The target was a TIR domain-containing protein from Asteraceae, possibly a single domain of it.

Target sequence: MASSSSYSLPEPTPSSRSYSFNVFLSFRGEDTRKTFVDHLYSALVDRKISTYKDDETLPRGESIRPSLLEAIEASQIAVIIFSENYADSSWCLEELAHIMKCKDERELIVMPVFYDVVPSEVRKQEGEFGRGFAKQEARNVNKVESWRKALVDASEIAGWEPKNIANG

Starting minibinder sequence (76 residues): MSKLSKKLLKALVERGKRTNLSFEEVFEEARIFNEINNILIELGIMKDEGYPEITEEEFEELKKEYREEMKKKAEQ

This is the structural model for those sequences.
């Protein structure tokens, strides 16, 4: 096989970092409809990309489950699907805050996806997105500023531009 | 992976230099990110911007430059 003309890009190889999942999906099931997130999940798995997708139908307590935090910490890439009612869920906001902490502390790659919302609505907590967040301002006074910071930071990653990826 | 954007790989190379990754680790990050992009394009969520695909020659040159730069960094 001629080395230059036959070079193939390698098939996936495990990272030297120990990850339990290549991808963690953060989403609001109500907004994304089961078919979108399920299709994304299935397509990733079909490509041999290990993916964590939390089951929103399970009962939730007052605090985010330790297993969810562990999954985020053990993930290579977190895909955050921002949608109209994402901020209406204190669980999504707690998840987001932990994702952004892992971005800063563990070099987690964060990939925001804006599903029927625009980045400015997320960054400014305005529009239909902002209605959900306003409920949190009333319900969760002591956490809302950390959630606001996480929303601003994540929305400023703004798409797939190489500069944003490199600045991580 | 059959296609890999030159722009994406270059961006993740810069991240890899900052975070002291091997080129193989940088490439794996790029491969996974590229597959996510492709799925989102197929699902109609993301627009295909048509960024140029990296050639074999460009890939090998980038790999060589990365490894040389990281070797110099480690010697300092």
């Amino acid at each position: 096989m001629a080395s230059s003309s036959s070079y193939s890009l390698p098939e996936p190889t495990p990272s030297s970092r120990s990850y339990s999942f290549n991808v963690f999906l953060s989403f609001r099931g109500e907004d994304t409809r089961k078919t979108f997130v399920d299709h994304l999940y299935s397509a990733l798995v079909d490509r041999k990309i290990s993916t964590y997708k939390d089951d929103e139908t399970l009962p939730r307590g007052e605090s985010i489950r330790p297993s969810l935090l562990e999954a985020i910490e053990a993930s290579q890439i977190a895909v955050i699907i921002f949608s109209e009612n994402y901020a209406d869920s204190s669980w999504c906001l707690e998840e987001l805050a932990h994702i952004m902490k892992c971005k800063d502390e563990r070099e987690l790659i964060v990939m925001p996806v804006f599903y029927d919302v625009v980045p400015s609505e997320v960054r400014k907590q305005e529009g239909e997105f902002g209605r959900g967040f306003a409920k949190q301002e009333a319900r969760n006074v002591n956490k809302v500023e950390s959630w606001r910071k996480a929303l601003v930071d994540a929305s400023e990653i703004a798409g797939w531009e190489p500069k944003n990826i490199a600045n991580g | 992976m059959s296609k890999l954007s030159k722009k994406l790989l270059k961006a993740l190379v810069e991240r890899g230099k900052r975070t002291n990754l091997s080129f193989e680790e940088v490439f794996e990050e790029a491969r996974i990110f590229n597959e996510i992009n492709n799925i989102l394009i197929e699902l109609g969520i993301m627009k295909d911007e048509g960024y140029p695909e990296i050639t074999e020659e460009e890939f090998e040159e980038l790999k060589k430059e990365y490894r040389e730069e990281m070797k110099k960094k480690a010697e300092q």

Every structure and effect reported here came from a computer model's assessment of the interface, not from measurement.

The first mutant of the binder was Glu35Arg/Asn37Val/Leu62Phe. In helix 2, Glu35 formed a salt bridge with target Arg47 and lay against target Ile49, while Asn37 grazed target Met111 and Trp160. Leu62, in helix 3, had no steady contact. Predicted affinity decreased, and the starting design remained the parent. Arg35 kept the Ile49 contact and hydrogen-bonded to the Arg47 backbone, but the binder shifted and lost packing against target Asn22, Leu40 and Val79. Breaking the salt bridge was a plausible cause, although the charge reversal was not tested alone.

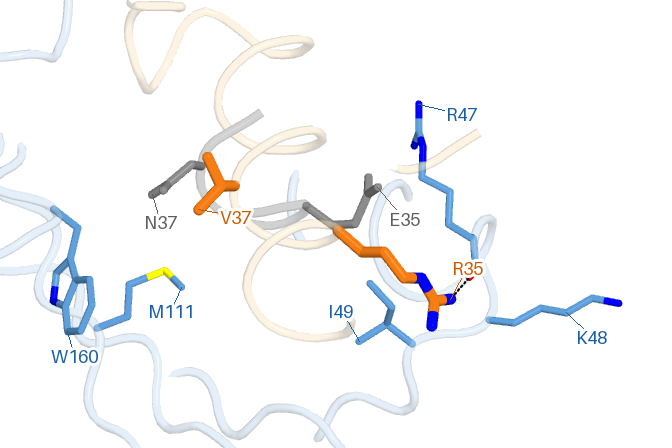
Glu35Arg and Asn37Val, with old side chains in gray, new ones in orange and target residues, including Arg47, Ile49, Met111 and Trp160, in blue. Each close-up shows one of several predicted models, with close polar atoms joined by dashes; only those that persist from model to model count as bonds in the text.

Arg18Val replaced a helix 1 residue that hydrogen-bonded to the backbone of target Ala166. Predicted affinity was essentially unchanged, and the parent was kept. Val18 found no steady partner and the binder adopted a different pose, which suggested that this hydrogen bond was dispensable.

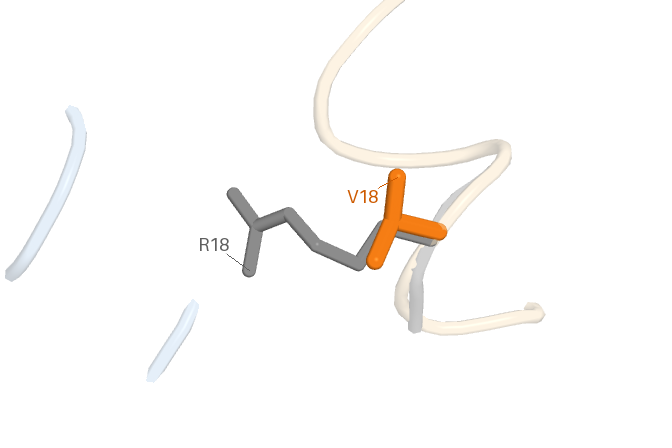
Arg18Val, with the parent laid onto the mutant's pose and no target residue close enough to draw.

Lys63Val altered a helix 3 position that had no lasting contact with the target. The mutant was predicted to bind more tightly and became the parent. Val63 made no steady contact either, so direct interactions did not explain the gain.

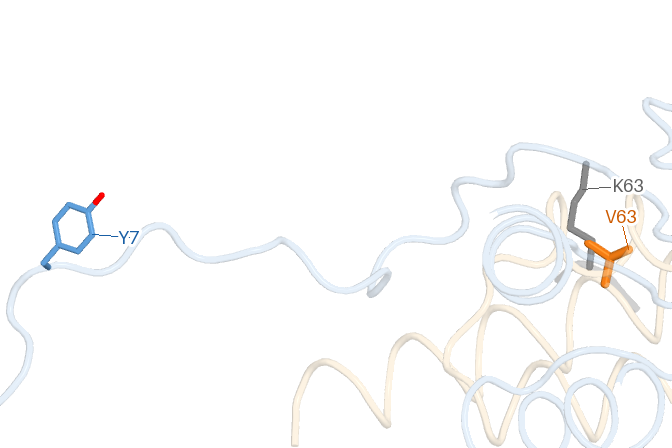
Lys63Val, shown with target Tyr7.

Arg18Phe/Ile41Met/Leu43Pro came next. In the new parent, Arg18 formed a salt bridge with target Glu107. In helix 2, Ile41 had no regular partner, while Leu43 rested on target Phe36, His39 and Leu40. Predicted affinity decreased sharply, and the mutant could not be placed on the target with confidence. Proline lacks the amide hydrogen needed for helical hydrogen bonding and may have distorted the end of helix 2, but the other mutations could also have contributed.

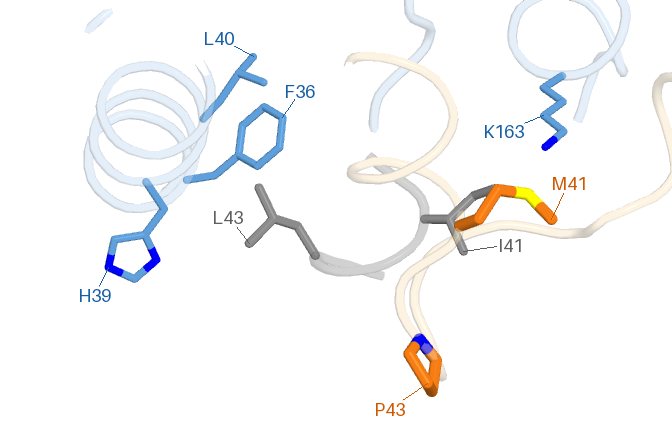
Leu43Pro and Ile41Met, laid onto the parent's pose beside target Phe36, His39, Leu40 and Lys163.

Ile32Gln changed a helix 2 side chain nestled among target Asn22, Ile49 and Ile77. This mutant was predicted to bind far more weakly. Gln32 made a hydrogen bond to target Gln76 in place of that packing, and binder Ile36 lost contact with target Val79. The polar interaction was apparently poor compensation for the hydrophobic surface that isoleucine had covered.

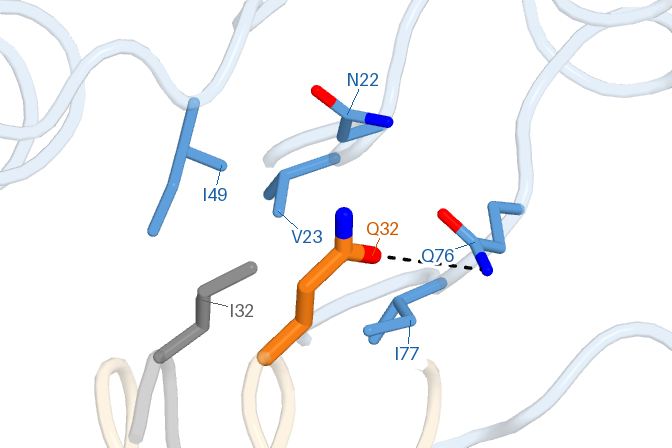
Ile32Gln among target Asn22, Val23, Ile49, Gln76 and Ile77.

Ala11Tyr/Leu40Phe/Glu42Asp spanned helices 1 and 2. Ala11 had no steady contact in the parent, binder Leu40 sat against target Phe36, Leu40 and Met111, and Glu42 paired with target Arg47. The mutant underperformed in silico. Tyr11 reached target Gly159 and Trp160, Phe40 met target Leu40, Val79, Met111 and Val113, and Asp42 preserved the salt bridge. The binder shifted, however, and although its Ile45 gained target Ile165, its Glu29 lost target Ile109 and its Ile32 lost target Asn22 and Ile49. The added aromatic bulk may have made new contacts at the expense of better ones.

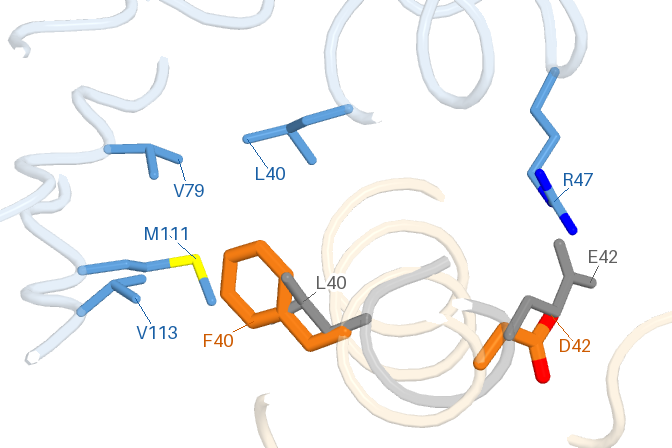
Leu40Phe and Glu42Asp near target Leu40, Arg47, Val79, Met111 and Val113, with the parent laid onto the mutant's pose.

Asn37Leu replaced a polar helix 2 residue that only brushed target Met111. Predicted affinity decreased. The binder took a different pose, in which Leu37 lightly touched target Leu44. A hydrophobic side chain at this edge of the interface may have encouraged another, less favorable orientation of the helix.

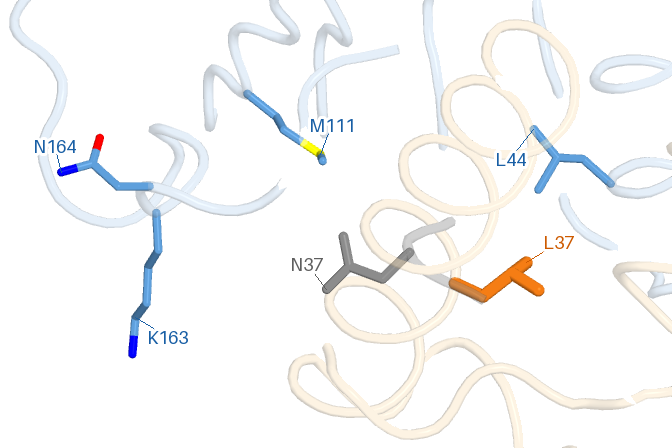
Asn37Leu with target Leu44, Met111, Lys163 and Asn164.

Ile45Val shortened a residue in the loop after helix 2 that leaned on target Phe36 and Tyr115. The mutant performed about as well as the parent in silico and was not adopted. Val45 retained Phe36 but not Tyr115, and binder Glu56 gained a contact with target Ser6. The smaller branched side chain seemed sufficient here.

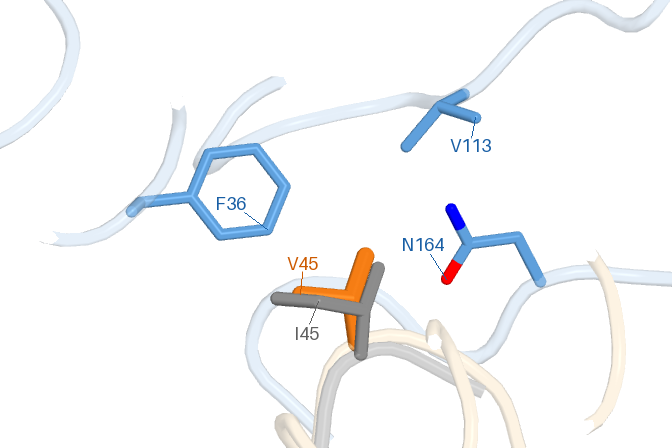
Ile45Val near target Phe36, Val113 and Asn164, with the parent laid onto the mutant's pose.

Gly50Asp added a charged side chain at a loop position with no steady target contact. The mutant was predicted to bind more weakly. Asp50 also lacked a partner, so the contacts offered no explanation. Glycine permits backbone angles that other residues disfavor, and the loop may have relied on that freedom.

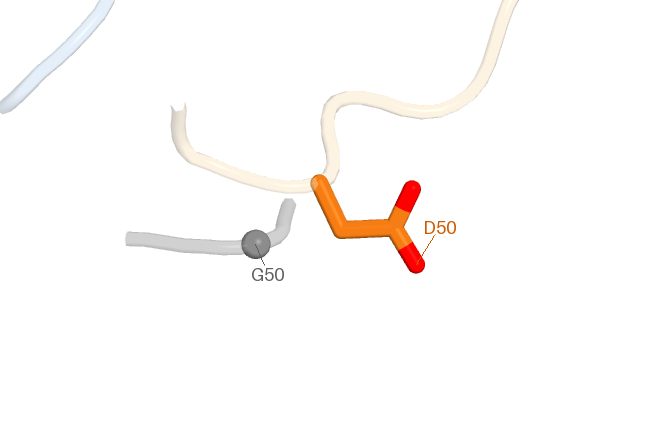
Gly50Asp, with no target residue close enough to draw.

In Ala11Thr/Glu25Phe/Glu42Ala, the replaced residues were Ala11, which had no regular partner, Glu25 of helix 2, which grazed target Arg17, and Glu42, which formed a salt bridge with target Arg47. A large decrease in predicted affinity followed. Neither Thr11 nor Ala42 engaged the target, while Phe25 settled against target Phe36, Tyr115 and Ile165 in a shifted pose. Binder Arg15 lost its packing against target Glu107, binder Arg18 lost its salt bridge to the same residue, and binder Leu43 left target Leu40. The lost charge pairs and the competing aromatic contact could both have mattered.

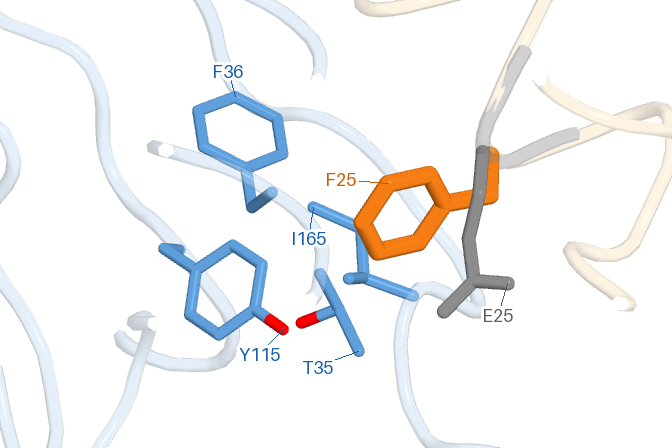
Glu25Phe beside target Thr35, Phe36, Tyr115 and Ile165, with the parent laid onto the mutant's pose.

Glu25Ile changed only the glutamate that lay in glancing contact with target Arg17. The mutant underperformed the parent by a wide margin in silico. The pose shifted, and Ile25 lay against target Arg33. Both hydrophobic replacements at this position had found new partners in displaced poses, which suggested that glutamate helped to orient the binder despite making little direct contact.

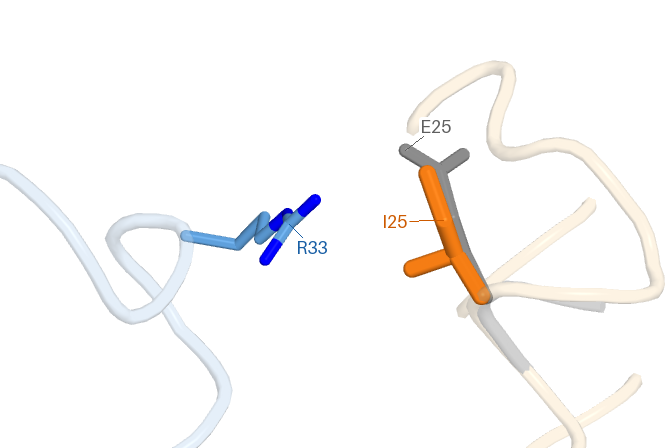
Glu25Ile beside target Arg33, with the parent laid onto the mutant's pose.

Lys7Trp replaced a helix 1 lysine that donated a hydrogen bond to the backbone of target Gly159. Predicted affinity decreased greatly. Trp7 merely skimmed target Pro162, Ile165 and Ala166, although binder Tyr51 gained a hydrogen bond to the backbone of target Lys163. The large ring probably gave up a useful polar contact without finding a pocket to fill.

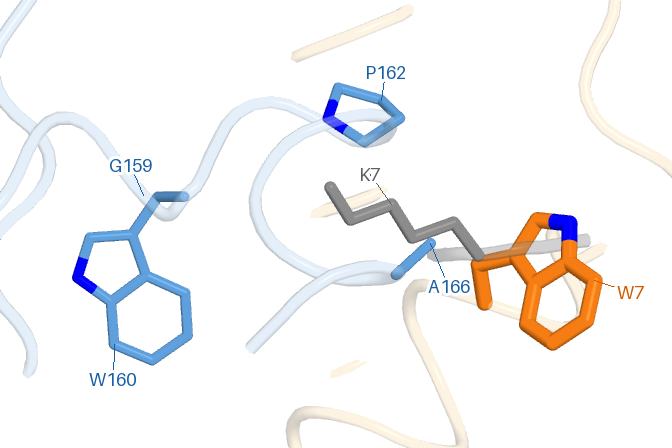
Lys7Trp with target Gly159, Trp160, Pro162 and Ala166.

Met46Ile altered a loop residue in light contact with target Met111 and Lys163. The mutant was predicted to bind much more weakly. Ile46 had no steady contact, but so small a loss hardly explained the size of the effect. Branching close to the backbone may have suited the loop less well than flexible methionine.

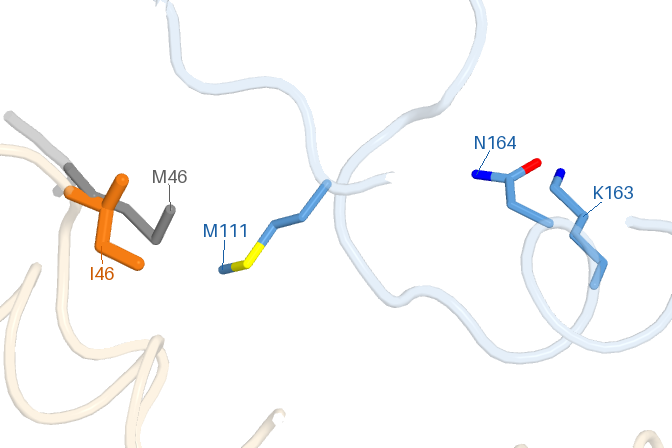
Met46Ile with target Met111, Lys163 and Asn164.

Arg15Lys exchanged one basic residue for another in helix 1. Arg15 lay against target Glu107 and Ile109, forming both a salt bridge and a backbone hydrogen bond with Glu107. Predicted affinity stayed about level, and the parent was retained. In a shifted pose, Lys15 kept the packing but neither polar interaction, so a long side chain across this surface may have mattered more than the exact bonds at its tip.

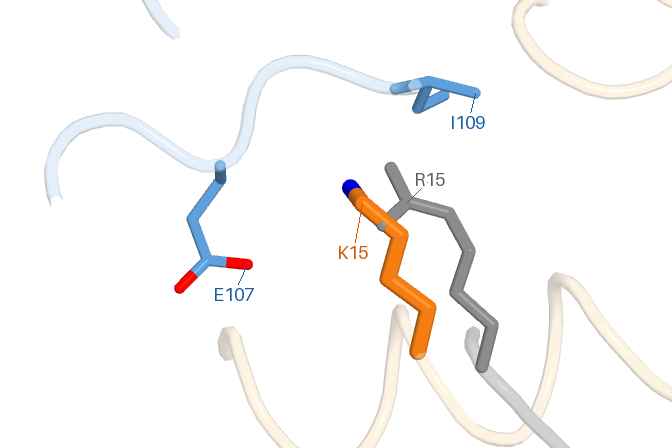
Arg15Lys beside target Glu107 and Ile109.

Leu8Val/Leu12Phe/Ile45Val combined two helix 1 mutations with the loop mutation tried earlier. Leu8 brushed target Trp160, Leu12 brushed target Ile109, and Ile45 rested on target Phe36 and Tyr115. Predicted affinity increased, and this mutant became the parent. The pose shifted, leaving Val8 without a steady contact, Phe12 seated against target Ile109 and Ile165, and Val45 touching both Phe36 and Tyr115. Fuller coverage of a hydrophobic patch by Phe12 was a plausible reason, since Ile45Val alone had been neutral, but neither helix 1 mutation was tested separately.

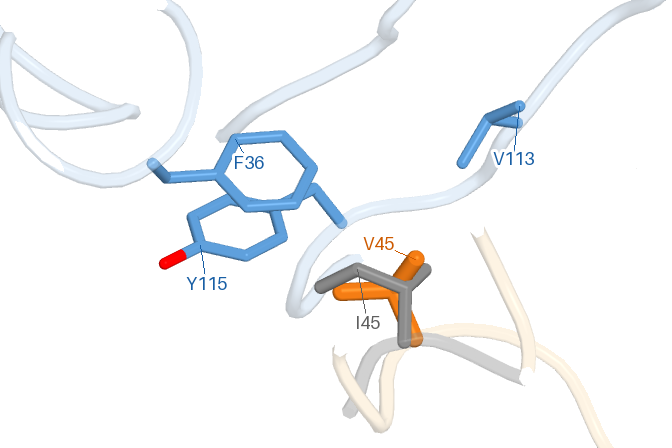
Ile45Val near target Phe36, Val113 and Tyr115, with the earlier binder laid onto the mutant's pose.

Glu35Arg/Asn37Leu/Met46Leu was built on this parent, in which Glu35 contacted target Ile49 and paired with target Arg47, Asn37 grazed target Met111 and Trp160, and Met46 had no regular partner. The mutant was predicted to bind far more weakly. The binder docked differently, with Arg35 just reaching target Trp160, Leu37 skimming target Arg47 and Ile49, and Leu46 lying against that same Ile49. Repulsion from Arg47 and a new hydrophobic surface at position 37 may have reoriented helix 2, in keeping with earlier mutants at these positions.

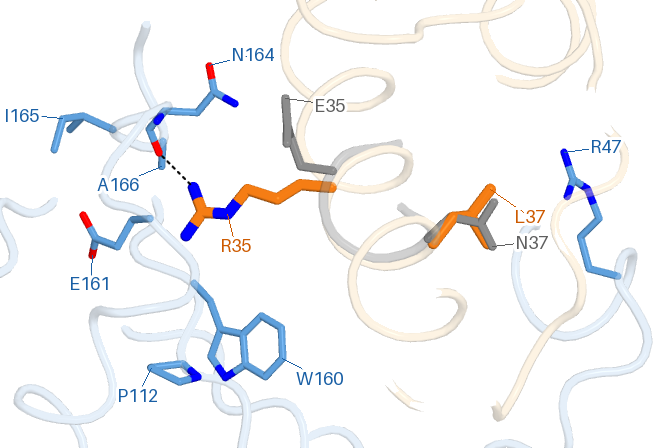
Glu35Arg and Asn37Leu with target residues including Arg47, Trp160 and Ile165, with the parent laid onto the mutant's pose.

In Arg15Pro/Asn37Phe/Leu40Ala, the original Arg15 bonded to target Glu107 and lay across target Ile109 and Ile165. Asn37 lightly touched target Met111 and Trp160, and binder Leu40 met target Leu40 and Val113. The mutant greatly underperformed in silico. In a different pose, Pro15 and Ala40 made no steady contacts, while Phe37 lay against target Ala43, Leu44 and Arg47. A proline within helix 1, lost packing at position 40 and a competing anchor at position 37 were all possible causes that could not be separated.

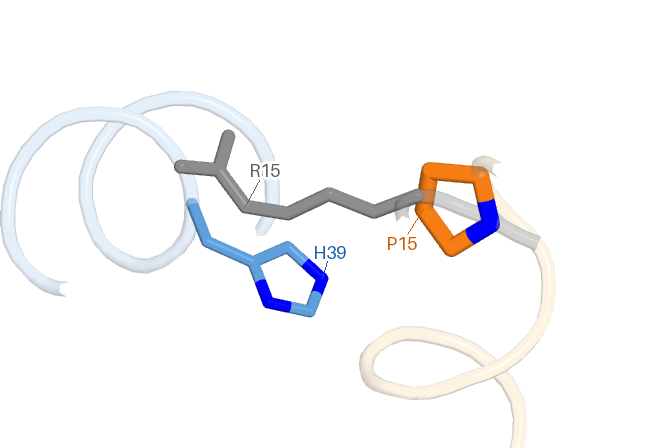
Arg15Pro near target His39, with the parent laid onto the mutant's pose.

The best design overall carried Leu8Val/Leu12Phe/Ile45Val/Lys63Val. It was predicted to bind far more tightly than the starting design, and its interface was modelled with confidence.

Final sequence: MSKLSKKVLKAFVERGKRTNLSFEEVFEEARIFNEINNILIELGVMKDEGYPEITEEEFEELVKEYREEMKKKAEQ

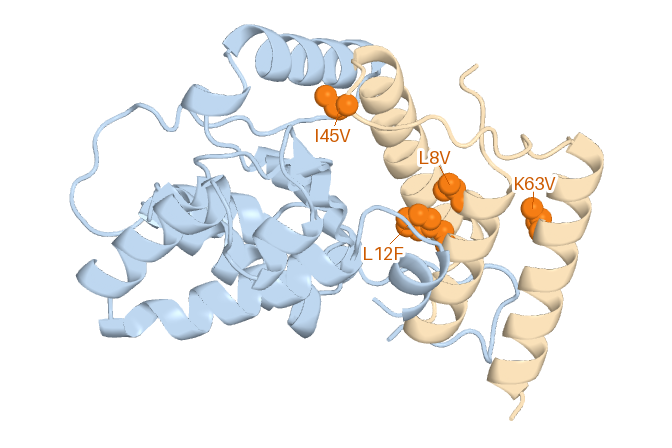
The final complex, with the target in pale blue, the binder in pale orange and side chains that differ from the start as orange spheres.

The predictions favored a binder that laid a hydrophobic face of helix 2 across the target's strands and adjoining helices. Binder Ile32 and Ile36 together covered target Val23, Ile49, Ile77, Val79 and Met111, and binder Phe33 met target Ile109, Met111, Trp160 and Ile165. Binder Ile39, Leu40 and Leu43 extended this face over target Phe36, Leu40, Ala43, Leu44 and Val113, and either isoleucine or valine served at loop position 45. At one edge, the favored design set Glu35 and Glu42 against target Arg47. At the other, its Arg15 and Arg18 paired with target Glu107, although lysine at 15 and valine at 18 had each been tolerated in earlier parents. Binder Phe12 covered target Ile109 and Ile165 and was favored in combination with Val8 and Val45, while Val63 helped for reasons the contacts did not reveal.

The predictions disfavored glutamine at binder position 32, tryptophan at 7, hydrophobic residues at the peripheral positions 25 and 37, and isoleucine at 46 or aspartate at 50 in the loop. Prolines within the contacting helices and arginine at 35 also appeared only in mutants with lower predicted affinity, though always alongside other mutations. Overall, the modelled interface favored keeping the helix 2 face hydrophobic and its rim polar, and new contacts seldom made up for displacing established ones.